# Varying a nanobody against a Serratia DinI family protein

The target was a small DinI family protein from Serratia. Its modelled binding site combined a helical face, bearing both charged and hydrophobic side chains, with a neighbouring strand.

Target sequence: MNIQIKVDNNLFDNLSEKAREAMLDELQTRVHEVYPASHLTVIAGLNDKTEIVASDFFNDVEAKLTVQEIVDDVILHGHWRNA

Starting nanobody sequence: EVQLVESGGGVVQPGGSLRLSCAASGFTFSDYPMYWYRQAAGIERELIARITSDGDTFYVDSVKGRFTISRDNSENTMYLQMNSLRAEDTGLYYCAKWDRDGENIYELIWGQGTLVTVSS

Modelled complex:
Amino acid sequence: MNIQIKVDNNLFDNLSEKAREAMLDELQTRVHEVYPASHLTVIAGLNDKTEIVASDFFNDVEAKLTVQEIVDDVILHGHWRNA
Amino acid sequence: EVQLVESGGGVVQPGGSLRLSCAASGFTFSDYPMYWYRQAAGIERELIARITSDGDTFYVDSVKGRFTISRDNSENTMYLQMNSLRAEDTGLYYCAKWDRDGENIYELIWGQGTLVTVSS
Repeated sequence: MNIQIKVDNNLFDNLSEKAREAMLDELQTRVHEVYPASHLTVIAGLNDKTEIVASDFFNDVEAKLTVQEIVDDVILHGHWRNA
Repeated sequence: EVQLVESGGGVVQPGGSLRLSCAASGFTFSDYPMYWYRQAAGIERELIARITSDGDTFYVDSVKGRFTISRDNSENTMYLQMNSLRAEDTGLYYCAKWDRDGENIYELIWGQGTLVTVSS
């Protein structure tokens, strides 16, 4: 079970290293509450929107949608913003 | 160079205890969350516990109440205290952290693991 999270590169460029680690931790914790065995990769993309790729799930479309909702909430409202 | 070295695995009877250690080097350990993963034969590695730089913990349901994650930032070492061990806890245990694998790519890295065998 593999998940790629492609985050807005402008977001990543403006974060301190500590804030990046806090965001990565929050993403992983939230995703692993739902998919604890999933392998997660985070990529600072070249575009201005978040994109999720899910593979090797029982239902890849459902996994993608679930993770997309989690990631959107973390980016907009996550505790990493106070790190 | 970032390095993670797990130790403390061994053979124990059901109901027994073990304490695993993860010695870390090559980064500012106290600034980063750290993770324990477990891999049983024939399945993918799975997250079992996490500790933030501030000491906040997370556990998956299968280990809650039995395992305790901790860290000693002065020793650059993370620990996993495993109590009330069961046969299903048998596996290779890895510590992990987020690392930068390329200019813009972040992936978890881990060491070679330490083997825990719970057998009657």

All structures and effects on binding described here were computed, and none was tested experimentally. Residues are numbered sequentially along each chain, without an antibody numbering scheme; CDR1, CDR2 and CDR3 are the nanobody's binding loops.

## 1. Leu108→Phe

Leu108→Phe, in CDR3, underperformed the starting design in silico. Neither version could be placed reliably on the target, so no contacts explained the difference.

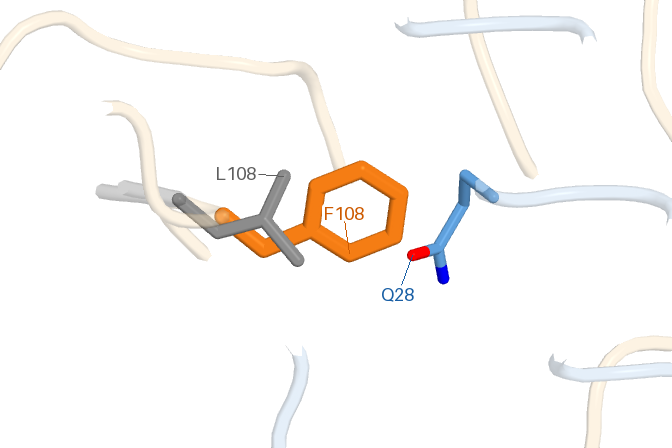
Leu108→Phe is shown with target Gln28, the old side chain in gray, the new in orange and the target residue in blue. Only one of the repeated predictions is pictured each time, with dashes for its possible hydrogen bonds; only those that persist from model to model count as bonds in the text.

## 2. Asn104→Met

Asn104→Met, in CDR3, left predicted affinity about the same. The variant did take a defined position, with Met104 resting against target Ala44 and Leu46 and forming a backbone-to-backbone hydrogen bond with Ala44. Such bonds do not require a particular side chain. The mutation was not kept.

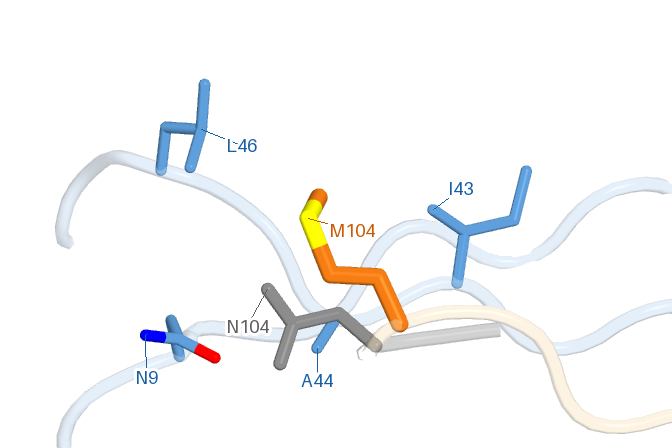
Asn104→Met is shown with target Asn9, Ile43, Ala44 and Leu46.

## 3. Trp98→Tyr

The predicted effect of Trp98→Tyr, in CDR3, was negative. The binding geometry stayed uncertain with this smaller aromatic residue, leaving the cause open.

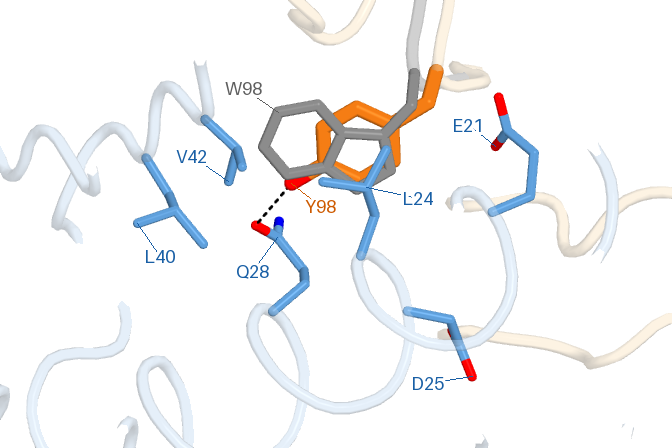
Trp98→Tyr appears with target residues including Leu24, Gln28, Leu40 and Val42.

## 4. Tyr106→Ile

Tyr106→Ile, in CDR3, came out behind the starting design in the prediction. A branched aliphatic group replaced the ring, but neither gave a dependable interface to interpret.

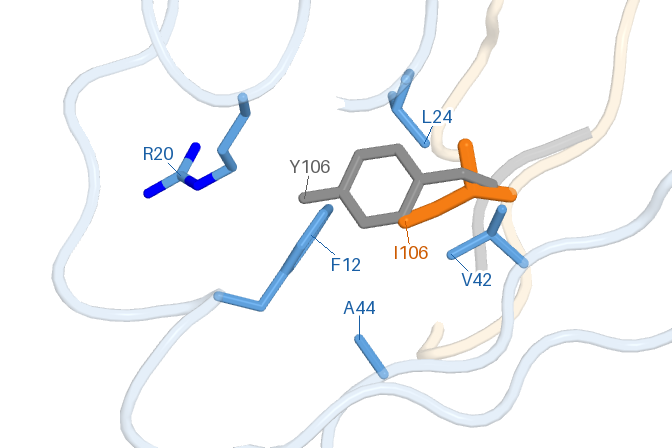
Tyr106→Ile is shown with target Phe12, Arg20, Leu24, Val42 and Ala44.

## 5. Pro33→Lys

With Pro33→Lys, in CDR1, predicted affinity fell. Lysine added charge and flexibility, though the modelled placement was too doubtful to implicate either.

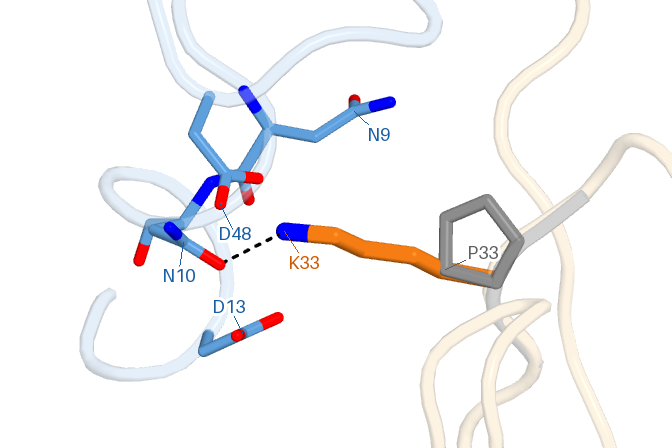
Pro33→Lys appears with target Asn9, Asn10, Asp13 and Asp48, the old binder laid onto the new pose.

## 6. Tyr35→Gln

Tyr35→Gln, in CDR1, was expected to reduce affinity. Glutamine kept hydrogen-bonding ability and gave up the aromatic surface, but no trustworthy contacts showed whether that mattered.

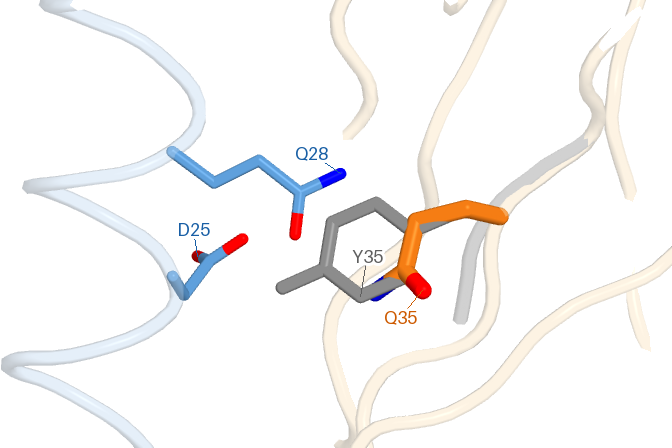
Tyr35→Gln is shown with target Asp25 and Gln28.

## 7. Pro33→His

Pro33→His came out roughly level with the starting design in the prediction. The complex became well defined, with His33 lying against Glu21 and Asp25 on the target's helix. A clearer geometry did not amount to a better outcome, and proline stayed.

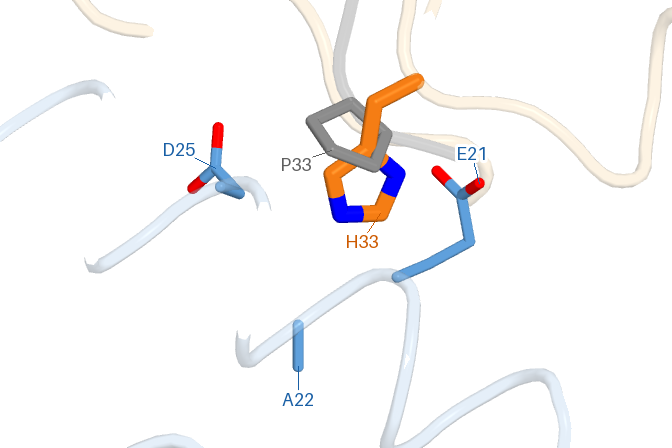
Pro33→His is shown with target Glu21, Ala22 and Asp25.

## 8. Thr52→Lys

Thr52→Lys, in CDR2, underperformed in silico. The nanobody's orientation was unresolved before and after, so the added charge could not be assigned a partner.

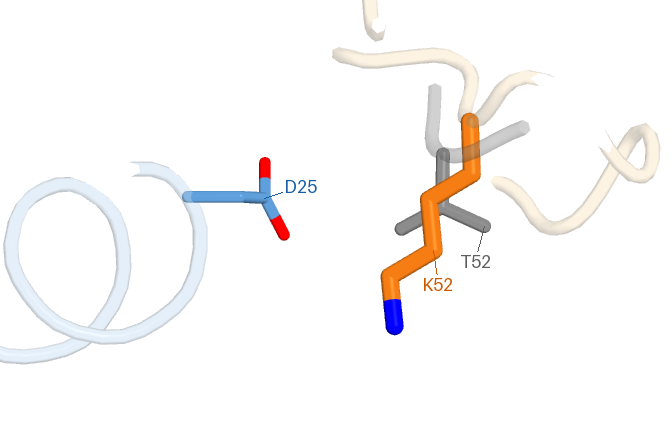
Thr52→Lys appears with target Asp25.

## 9. Tyr106→Lys

For Tyr106→Lys, the predicted effect was negative. Like isoleucine, lysine removed the ring and yielded no credible binding mode.

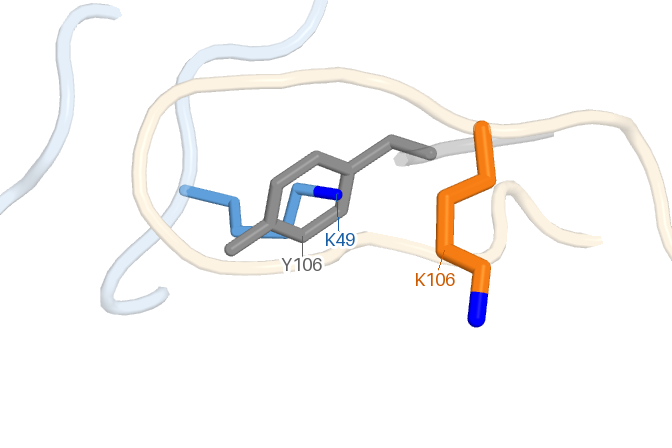
Tyr106→Lys is shown with target Lys49, the old binder superimposed on the new pose.

## 10. Tyr106→Arg

Tyr106→Arg lowered predicted affinity. Contacts again offered no explanation, although the losses with isoleucine, lysine and arginine together suggested a preference for an aromatic ring here.

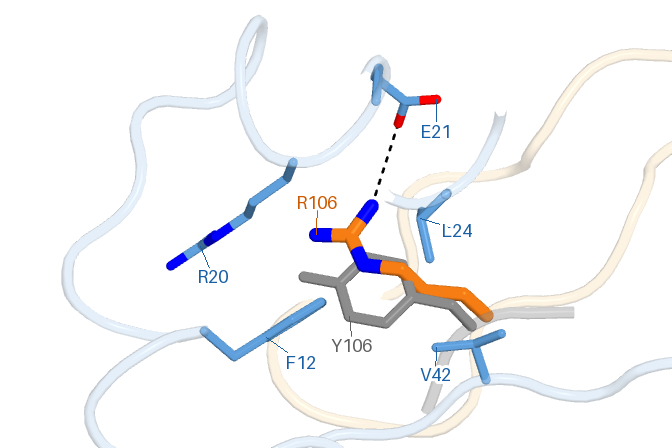
Tyr106→Arg appears with target Phe12, Arg20, Glu21, Leu24 and Val42.

## 11. Trp98→Lys

Trp98→Lys came out behind in the prediction, with no reliable complex to show why. The unchanged starting sequence remained the best design so far.

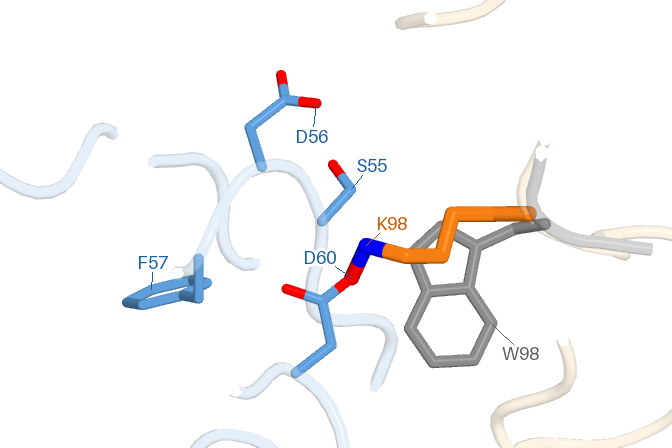
Trp98→Lys is shown with target Ser55, Asp56, Phe57 and Asp60, the old binder overlaid on the new pose.

## 12. Tyr106→Phe

Tyr106→Phe outperformed the starting design in silico. Where the tyrosine version had no settled position, Phe106 nestled against target Phe12, Arg20, Leu24 and Val42, and its backbone hydrogen-bonded to that of Val42.

Phenylalanine is tyrosine without the hydroxyl, a group that is costly to bury without a polar partner. This largely hydrophobic patch probably suited a plain aromatic ring. That reading also fitted the earlier steps, since isoleucine lacked the ring's reach and flat face, while lysine and arginine brought charge. The mutation was carried forward.

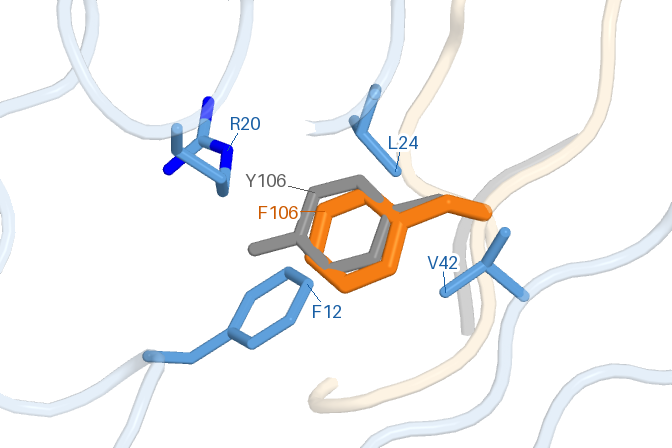
Tyr106→Phe is shown with target Phe12, Arg20, Leu24 and Val42.

## 13. Asp31→Ser

When Asp31→Ser, in CDR1, was added to the Phe106 design, predicted affinity rose. Asp31 had held its negative charge near that of target Glu17, whereas neutral Ser31 only grazed Glu17, Lys18 and Glu21. Relief of repulsion was the likely benefit, although the nanobody's framework Glu46 also gained a contact with target Ala37. Serine joined the best design so far.

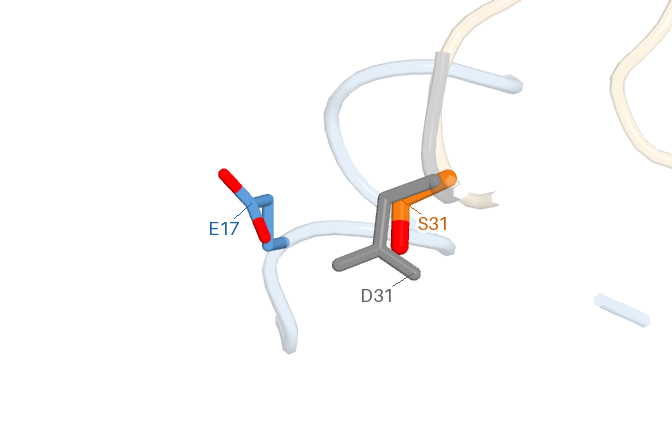
Asp31→Ser appears with target Glu17.

## 14. Asp99→His

Asp99→His, in CDR3, came out ahead of the best design so far in the prediction. Neither residue touched the target consistently, and the contact between nanobody Glu46 and target Ala37 disappeared, so the contacts did not explain the gain. An indirect effect on loop shape or overall charge was possible. His99 was retained.

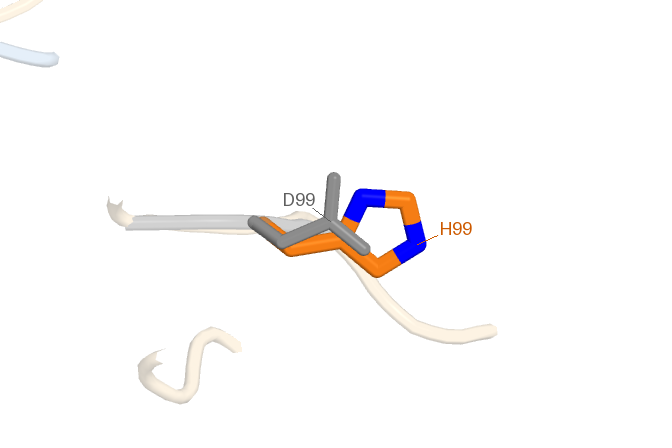
Asp99→His is shown with no target residue near enough to be drawn.

## 15. Ser31→Ile

Ser31→Ile was expected to enhance affinity. In the His99 design, Ser31 rested against target Glu17 and Lys18, and Ile31 kept the same partners. Glutamate and lysine have hydrocarbon stems beneath their charged tips, which the larger, nonpolar isoleucine may have covered better without restoring aspartate's repulsion. Isoleucine replaced serine in the best design so far.

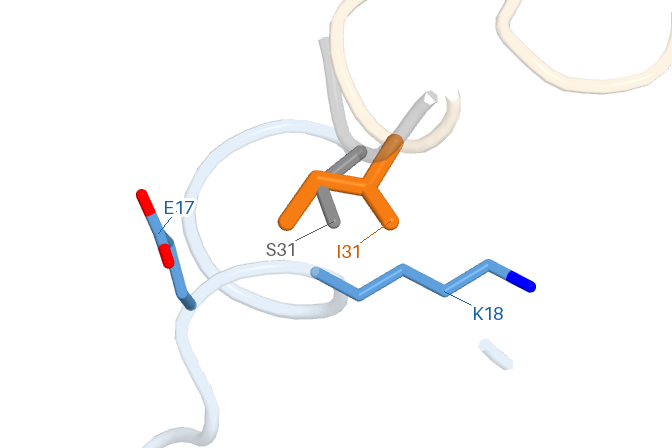
Ser31→Ile is shown with target Glu17 and Lys18.

## 16. Trp98→Leu

With Trp98→Leu, predicted affinity fell sharply. Trp98 had spanned Leu24 and Gln28 on the target's helix and Leu40 and Val42 on its strand; with leucine, the nanobody could no longer be placed reliably.

Tyrosine and lysine had also fared worse here, so neither a ring nor hydrophobicity alone seemed sufficient. Tryptophan's broad indole was probably needed to bridge this surface, and it stayed.

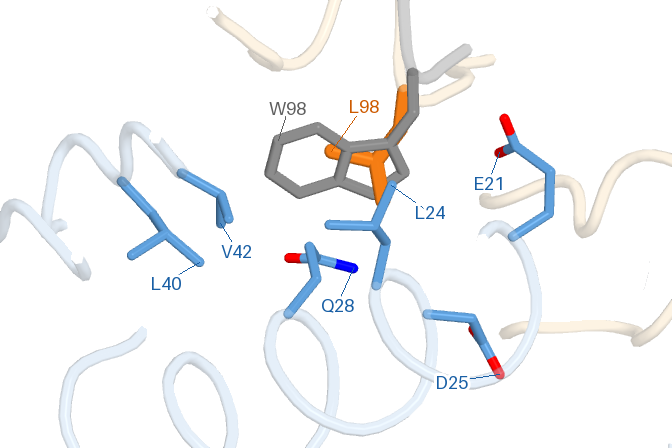
Trp98→Leu appears with target residues including Leu24, Gln28, Leu40 and Val42.

## 17. Phe106→Arg

Phe106→Arg came out far behind the best design so far in the prediction. Arg106 preserved the contacts with target Phe12, Leu24 and Val42, including the backbone hydrogen bond, but set a positive charge beside target Arg20. Repulsion and the cost of a charge among hydrophobic residues plausibly accounted for the loss.

The interface also shifted elsewhere. Nanobody Tyr35 and Tyr37 gained packing against target Gln28 and His32, respectively, while nanobody Phe58 lost its contact with His32 and nanobody Arg100 was no longer close to target Arg20. The mutation was discarded.

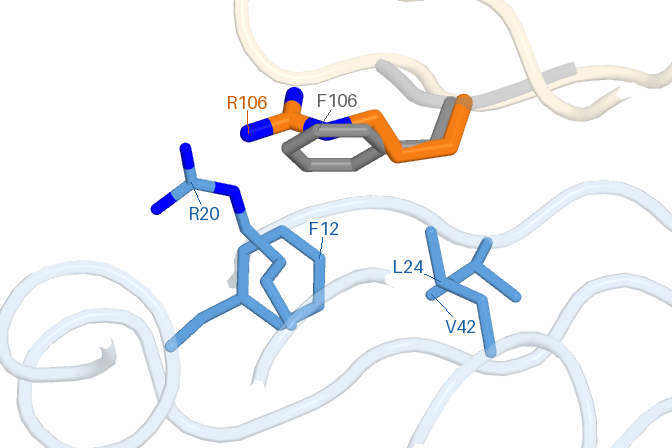
Phe106→Arg is shown with target Phe12, Arg20, Leu24 and Val42.

## The final design and the target's preferences

The best design overall came from step 15 and carried Asp31→Ile, Asp99→His and Tyr106→Phe. It far outperformed the starting nanobody in silico, and its interface was modelled with confidence.

Final nanobody sequence: EVQLVESGGGVVQPGGSLRLSCAASGFTFSIYPMYWYRQAAGIERELIARITSDGDTFYVDSVKGRFTISRDNSENTMYLQMNSLRAEDTGLYYCAKWHRDGENIFELIWGQGTLVTVSS

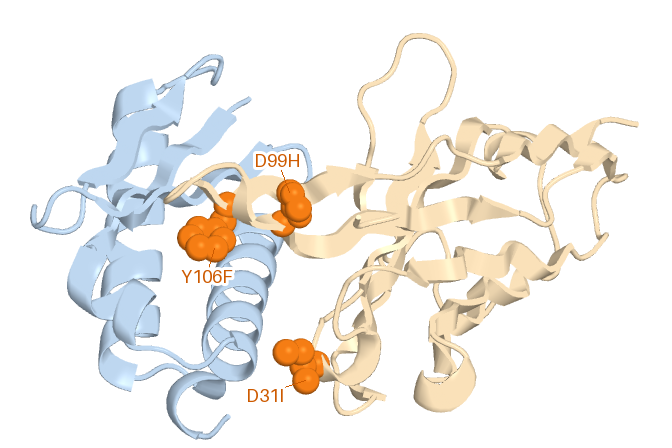
The final complex is shown with the target in pale blue, the nanobody in pale orange and the side chains that differ from the start as orange spheres.

The predictions favored an aromatic core in CDR3, with phenylalanine at 106 against target Phe12, Arg20, Leu24 and Val42, and tryptophan at 98 bridging helix and strand. The backbones of nanobody Asn104 and Phe106 paired with target Ala44 and Val42, while nanobody Glu107 lay against target Thr41.

Along the target's helix, the modelled contacts were more polar. Nanobody Tyr32, Tyr35 and Tyr37 hydrogen-bonded to target Glu17, Asp25 and Gln28, respectively. Nanobody Arg50 formed a salt bridge with target Asp25 and a hydrogen bond to Thr29, and nanobody Leu47 and Phe58 covered target His32. Of these nanobody residues, only Tyr35 was varied.

At nanobody position 31, the predictions favored an uncharged side chain, with isoleucine ahead of serine, and at 99 they preferred histidine to aspartate for unclear reasons. His33 and Met104 made little difference, while Lys33, Gln35, Lys52 and Phe108 were disfavored, though all were tried only in the poorly defined starting complex. The clearest things to avoid, by these predictions, were a negative charge beside target Glu17, a smaller replacement for nanobody Trp98, and a hydroxyl, positive charge or missing ring at nanobody position 106.